Q: The target is acyl-CoA-binding protein from Bacteroidota: MELQELFEQAVAGTKTLTEKPDNETLLKLYSLYKQATEGDNAESGPSNPFDFVAKFKHEAWDKLKGTSREEAMEKYIALVNVLKGQ

The starting design is an 85-residue minibinder: SLEMVGEVLKLVRKTVRDVARVPGVSRRTKRRVGDLVTKILRLIKDYKKNAGDKKLQNVIMDQIITTLTQLGNVGKRVKERAKAQ

This is the structural model for those sequences.
């Protein structure tokens, strides 16, 4: 319950960032969010092999397989805190 | 990152190969592919050259991803036309 609330606050906090994170950081945020909310990636890759952004997203989430939802939430919160402190 | 640059290069090489294997691709389309590839390669060179300037590298990477998306759109159209006889 406390962890879930802190996670939700961190998600909202990404909207208050003063600078856009770089592409790799955005990909980390995306993958941690998906792992925290949906668990291990069970989706097949994107249907369009030329949608390269979708491919990057799919692969980033897939690399988190085995990370618990709680650990993913903690890592997401920590990453947002670093971004806000900078 | 250099890892992301590596992945971009793999996708560029795969797309060029896939287009080259399709018979009957127009000269205009081949020129478009070549122009997009040349632009991506120049942007990657600039990306590596500016390792000390993270804000500039972020801008360059955004341009790389945009240009890569354009290349992917051409690749998709080439493959779709090859299926439609």

How does it sit?

A: All structures and outcomes here are computed predictions, not measurements. The binder's first and third helices cover an aromatic patch on the target: Phe50 in a loop, and Phe52 and Phe56 in a helix. Binder Leu11 and Leu68 rest against both helical rings, while binder Lys76 and Lys79 lie along the loop's ring. Binder Ser1 and Asp62 hydrogen-bond to target Glu24 and Asn23 respectively, and binder Glu3 forms a salt bridge with target Lys63.

Q: Take each binder variant against the best design so far. Is Ser1Asn + Asp18Val bad news for binding?

A: Yes, predicted binding suffers. Ser1 had the hydrogen bond to target Glu24, and Asp18 grazed target Phe50. The variant has no reliable placement, so its contacts are unknown.

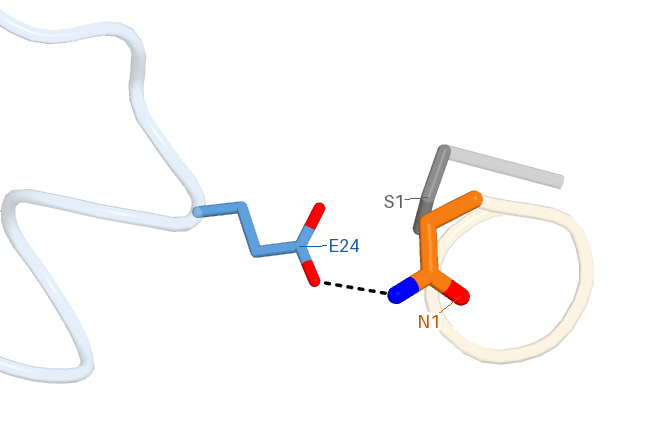
Ser1Asn beside target Glu24, with the old side chain gray, the new one orange and target residues blue. Dashes in these pictures mark polar contacts in a single prediction; the text goes by what most predictions agree on, which may be fewer bonds.

Q: Would Ser1Asn + Leu68Ile strengthen the grip?

A: No, the modelled grip weakens greatly, with no settled pose. Isoleucine branches nearer the backbone than leucine and may fit target Phe52 and Phe56 poorly, though Ser1 changes too.

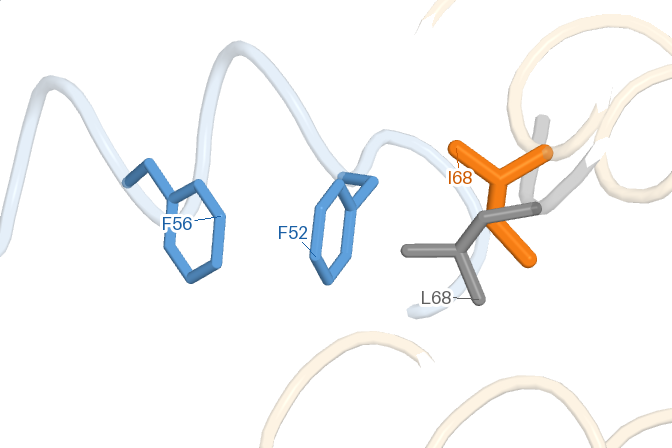
Leu68Ile with target Phe52 and Phe56.

Q: Does Val8Leu + Asn58Glu tighten or loosen the complex?

A: It loosens the computed complex sharply, leaving its geometry uncertain. Asn58 lay against target Asp22, which might repel glutamate, while Leu8 adds bulk where valine skimmed target Phe56.

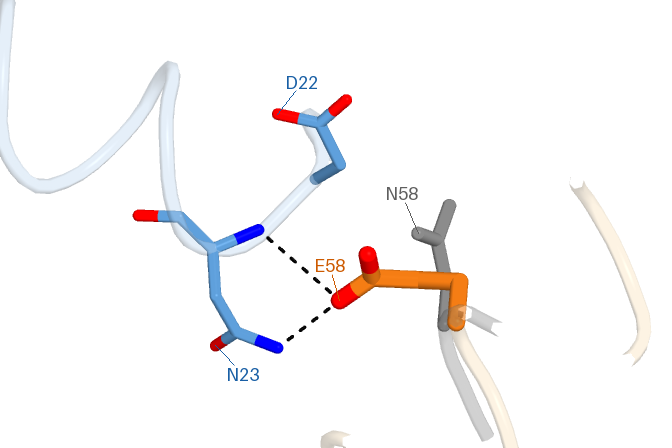
Asn58Glu with target Asp22 and Asn23.

Q: Does Ser1Asp + Lys76Leu gain affinity?

A: No, predicted affinity falls steeply, and no clear pose emerges. Aspartate may repel target Glu24, and leucine lacks the reach of the lysine that lined target Asn48 and Phe50.

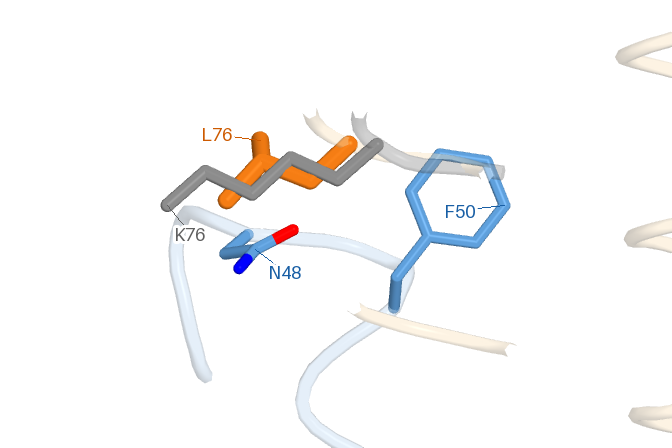
Lys76Leu with target Asn48 and Phe50.

Q: Is Glu7Tyr + Thr15Leu bad news?

A: No, the prediction is about neutral, so neither is kept. Tyr7 retains contact with target Phe56 and removes a like charge beside target Glu59. Leu15 presses on target Phe50 and Phe52, which threonine only brushed, yet the added packing brings no clear benefit.

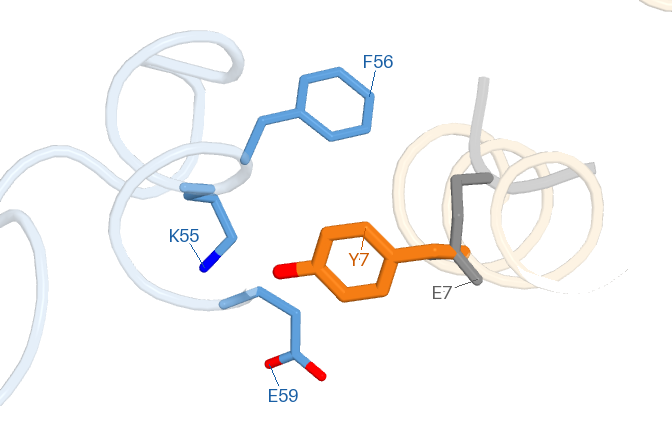
Glu7Tyr with target Lys55, Phe56 and Glu59.

Q: Would Ser1Lys + Glu7Asp give a firmer hold?

A: No, the expected hold is weaker and the placement unclear. The hydrogen-bonding serine goes, and Asp7 keeps the negative charge that sat near target Glu59 while offering less chain to target Phe56.

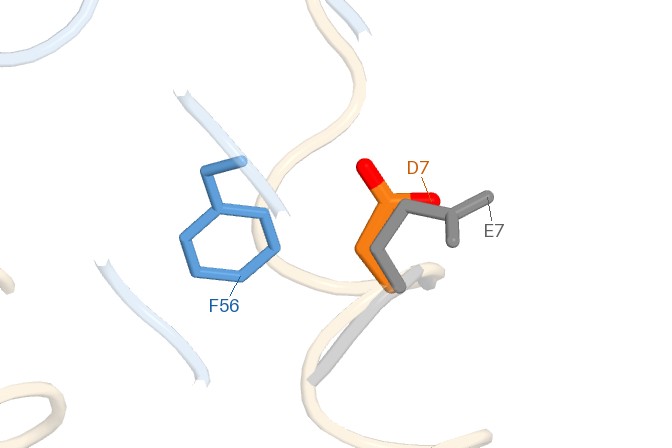
Glu7Asp with target Phe56, the variant overlaid on the earlier design's pose.

Q: Is the complex tighter or looser with Glu7Asp + Lys55Gly?

A: The modelled complex is looser, with no dependable pose. Shortening Glu7 may again cost packing against target Phe56. Binder Lys55 had no lasting target contact, but glycine could destabilize the third helix.

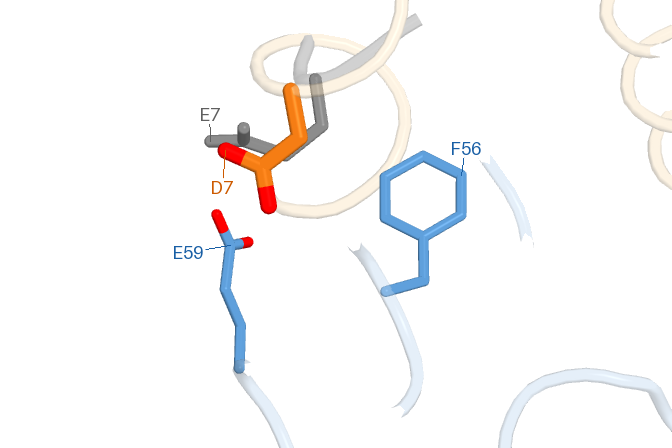
Glu7Asp with target Phe56 and Glu59.

Q: Does Val8Phe + Thr15Val raise affinity?

A: No, computed affinity drops heavily. Both first-helix positions made only light contact with the aromatic patch. A ring at position 8 might crowd target Phe56, but the pose is too uncertain to tell.

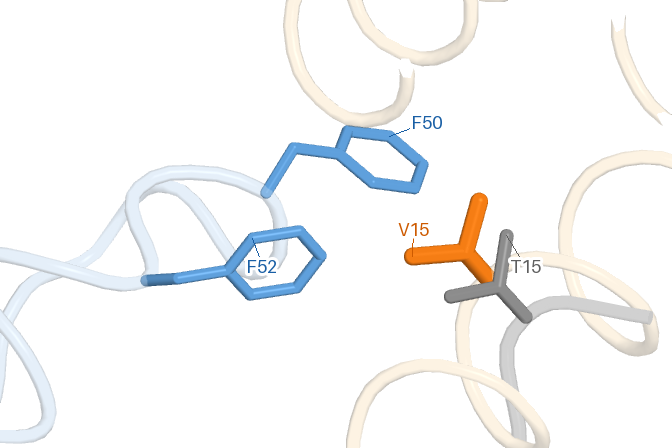
Thr15Val with target Phe50 and Phe52.

Q: Does Leu68Ser + Lys79Ile spell trouble?

A: Yes, predicted binding declines, and the placement is unresolved. Small, polar serine probably cannot replace leucine against target Phe52 and Phe56, and isoleucine may not reach target Phe50 as Lys79 did.

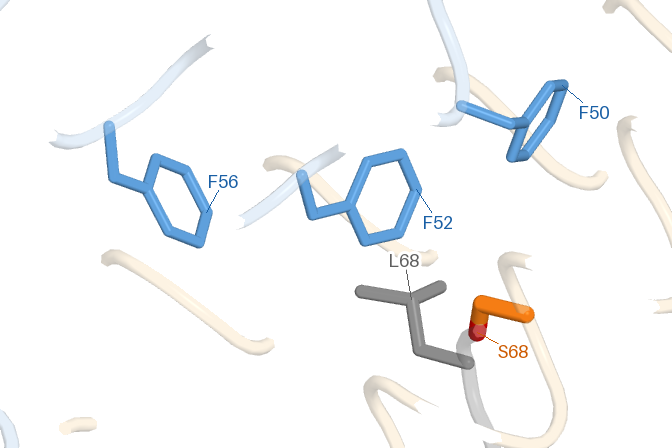
Leu68Ser with target Phe50, Phe52 and Phe56.

Q: Would Leu11Val + Lys55Met improve the grip?

A: No, the modelled grip is far weaker, with no trustworthy pose. Leu11 nestled against target Phe52, Lys55 and Phe56, whereas the binder's own Lys55 had no steady partner. Valine's poor fit to helices may matter.

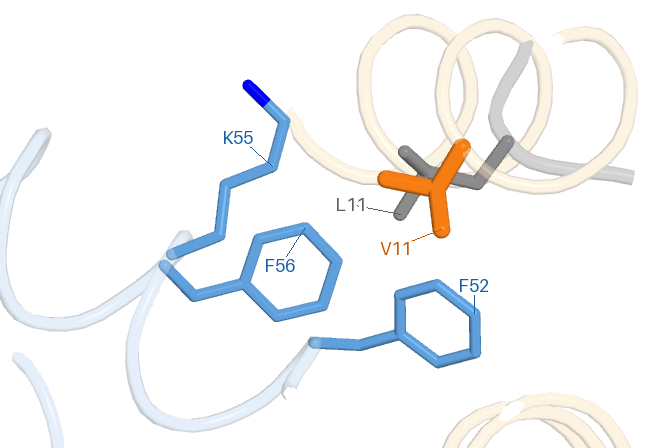
Leu11Val with target Phe52, Lys55 and Phe56.

Q: Does Met4Asp + Leu68Tyr tighten or loosen things?

A: The computed complex loosens greatly and has no definite arrangement. Met4 grazed target Asn23, Glu24 and Leu27, where another acid may be unwelcome, and tyrosine may be too bulky for Leu68's place.

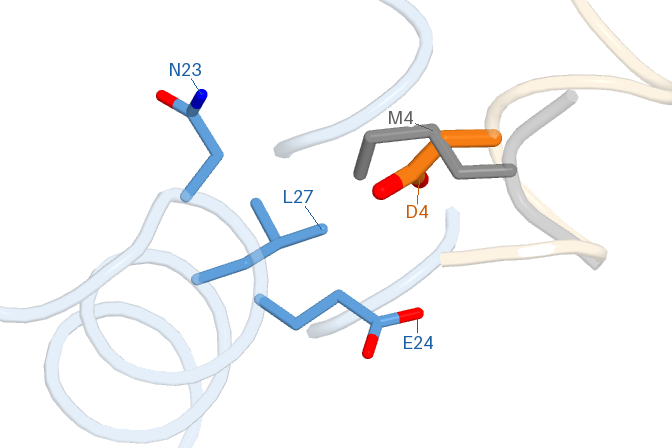
Met4Asp with target Asn23, Glu24 and Leu27, the variant overlaid on the earlier design's pose.

Q: Is Lys55Arg + Ile65Thr a gain in affinity?

A: No, it is a large predicted loss, without a reliable pose. In the third helix, Lys55 had no steady contact and Ile65 only skimmed target Val53 and Phe56, so the contacts do not explain this.

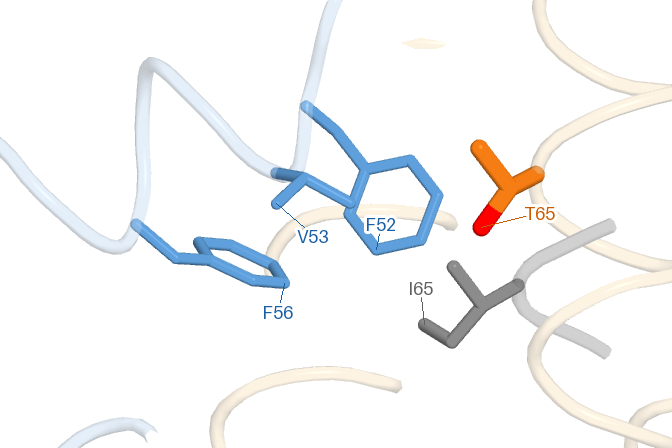
Ile65Thr with target Phe52, Val53 and Phe56.

Q: Is Leu11Tyr + Lys76Ser bad for binding?

A: No, predicted binding is about level, and the starting design stays. Tyr11 meets target Phe50 and Phe52 and hydrogen-bonds to the former's backbone. However, binder positions 11 and 68 lose target Phe56, and Ser76 hardly reaches the loop that lysine lined. Gains and losses may cancel.

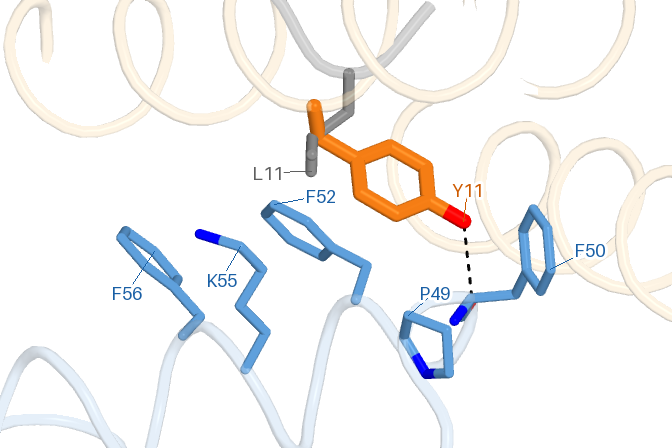
Leu11Tyr with target Pro49, Phe50, Phe52, Lys55 and Phe56.

Q: Would Ser1Tyr + Leu68Ile strengthen the hold?

A: No, the expected hold is much weaker and the pose unclear. Isoleucine again may sit badly against the target's rings, but replacing the serine bonded to target Glu24 could also contribute.

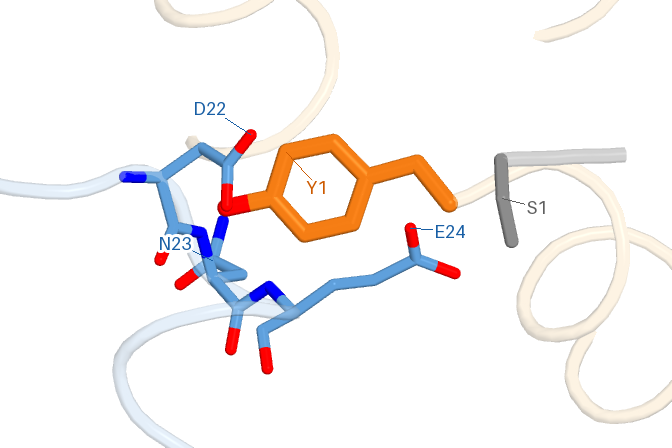
Ser1Tyr with target Asp22, Asn23 and Glu24, the variant overlaid on the earlier design's pose.

Q: Does Leu11Arg + Lys76Leu make the complex tighter or looser?

A: Much looser in the model, with no settled placement. Arginine brings a charge where leucine met target Phe52 and Phe56, probably costly to bury, and the lysine along the target loop is gone too.

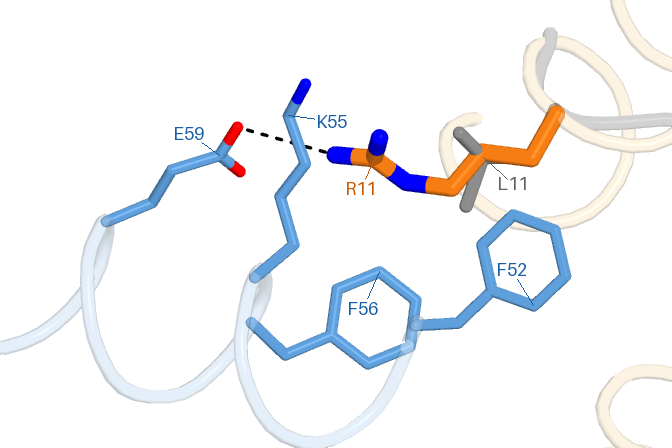
Leu11Arg with target Phe52, Lys55, Phe56 and Glu59.

Q: Does Leu11Ala + Lys14Phe gain affinity?

A: Yes, predicted affinity improves greatly, making this the best design so far. Lys14 had no steady contact, but Phe14 lies against target Pro49, Phe50 and Phe52, natural partners for an aromatic ring. Ala11 keeps only target Phe52, and binder Asp18 settles against target Phe50. Alanine may make room for the new ring, though neither change is tested alone.

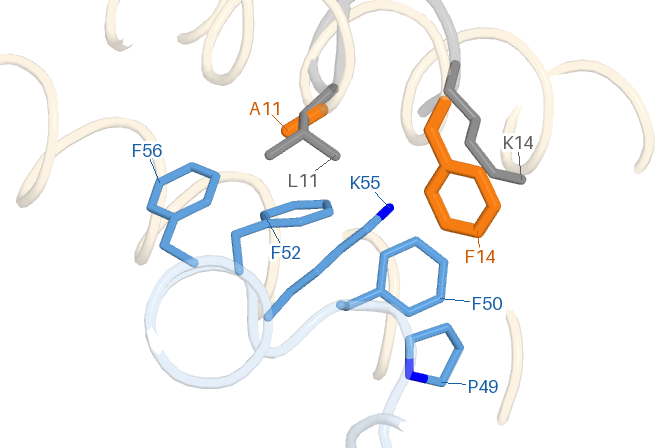
Leu11Ala + Lys14Phe with target Pro49, Phe50, Phe52, Lys55 and Phe56.

Q: Is adding Glu7Lys + Thr69Val bad news?

A: No, good news: predicted binding rises, and both changes carry forward. Lys7 still rests on target Phe56 and may relieve repulsion from target Glu59, though it approaches the like-charged target Lys63. Val69, like threonine, only brushes target Val53, but may suit that nonpolar neighbour better.

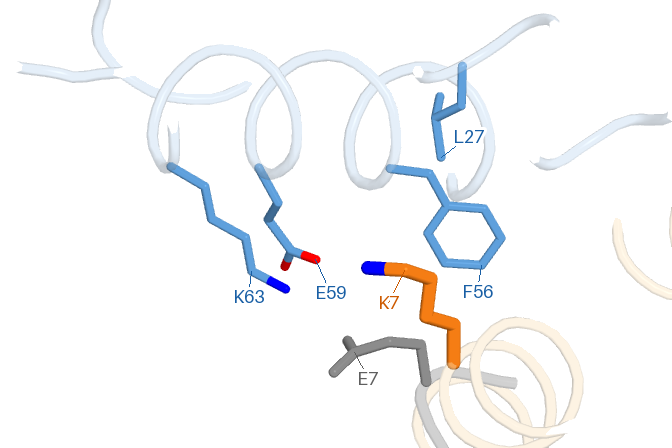
Glu7Lys with target Leu27, Phe56, Glu59 and Lys63.

Q: Would Lys55Leu + Leu68Phe strengthen the grip?

A: No, the modelled grip weakens severely, leaving no dependable pose. Phenylalanine may overfill leucine's space against target Phe52 and Phe56, though an indirect effect of replacing binder Lys55 remains possible.

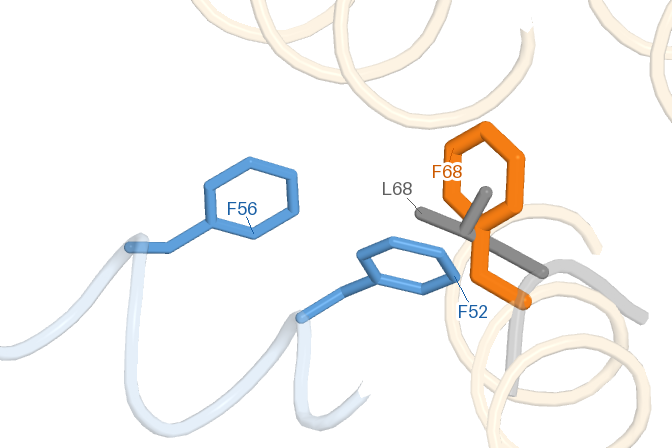
Leu68Phe with target Phe52 and Phe56.

Q: Does Asn58Asp + Val69Thr tighten or loosen the complex?

A: It loosens the computed complex. Neutral Asn58 lightly touched target Asp22, whereas aspartate puts a like charge there, suggesting repulsion. Restoring Thr69 leaves the faint contact with target Val53 intact, but may also contribute.

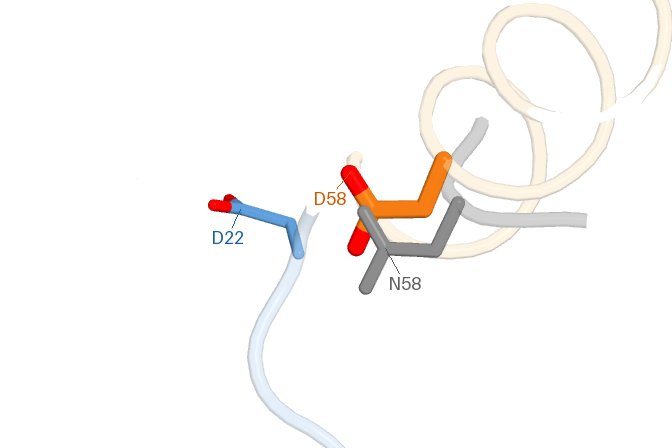
Asn58Asp with target Asp22.

Q: Which design is best overall?

A: The one carrying Glu7Lys + Leu11Ala + Lys14Phe + Thr69Val, with a confidently modelled interface and far better predicted binding than the start: SLEMVGKVLKAVRFTVRDVARVPGVSRRTKRRVGDLVTKILRLIKDYKKNAGDKKLQNVIMDQIITTLVQLGNVGKRVKERAKAQ

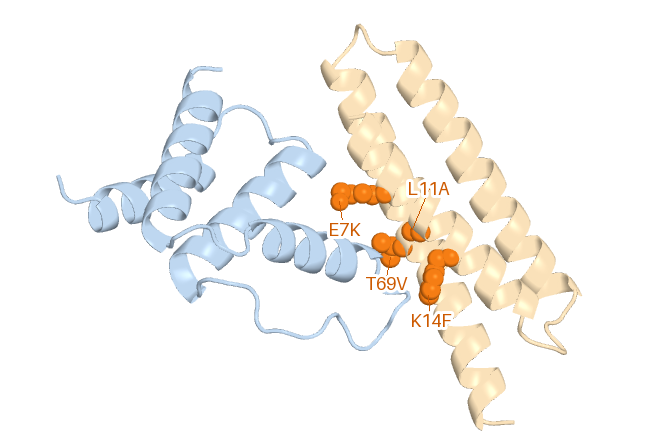
The final complex, target pale blue and binder pale orange, with side chains that differ from the start as orange spheres.

Q: What does this target want from a binder?

A: The predictions favor well-fitted nonpolar cover for target Pro49, Phe50, Phe52 and Phe56. On the binder, that means an aromatic ring at 14 paired with a small residue at 11, leucine at 68, and long lysines at 76 and 79 along the target loop. They also favor binder Lys7 together with Val69, and retaining the polar links from binder Ser1, Glu3 and Asp62.

They disfavor acids facing target Asp22, and every variant replacing binder Ser1 or Leu68 fares worse. Extra hydrophobic contact does not always help. Since the changes come in pairs, each position's individual role remains an inference.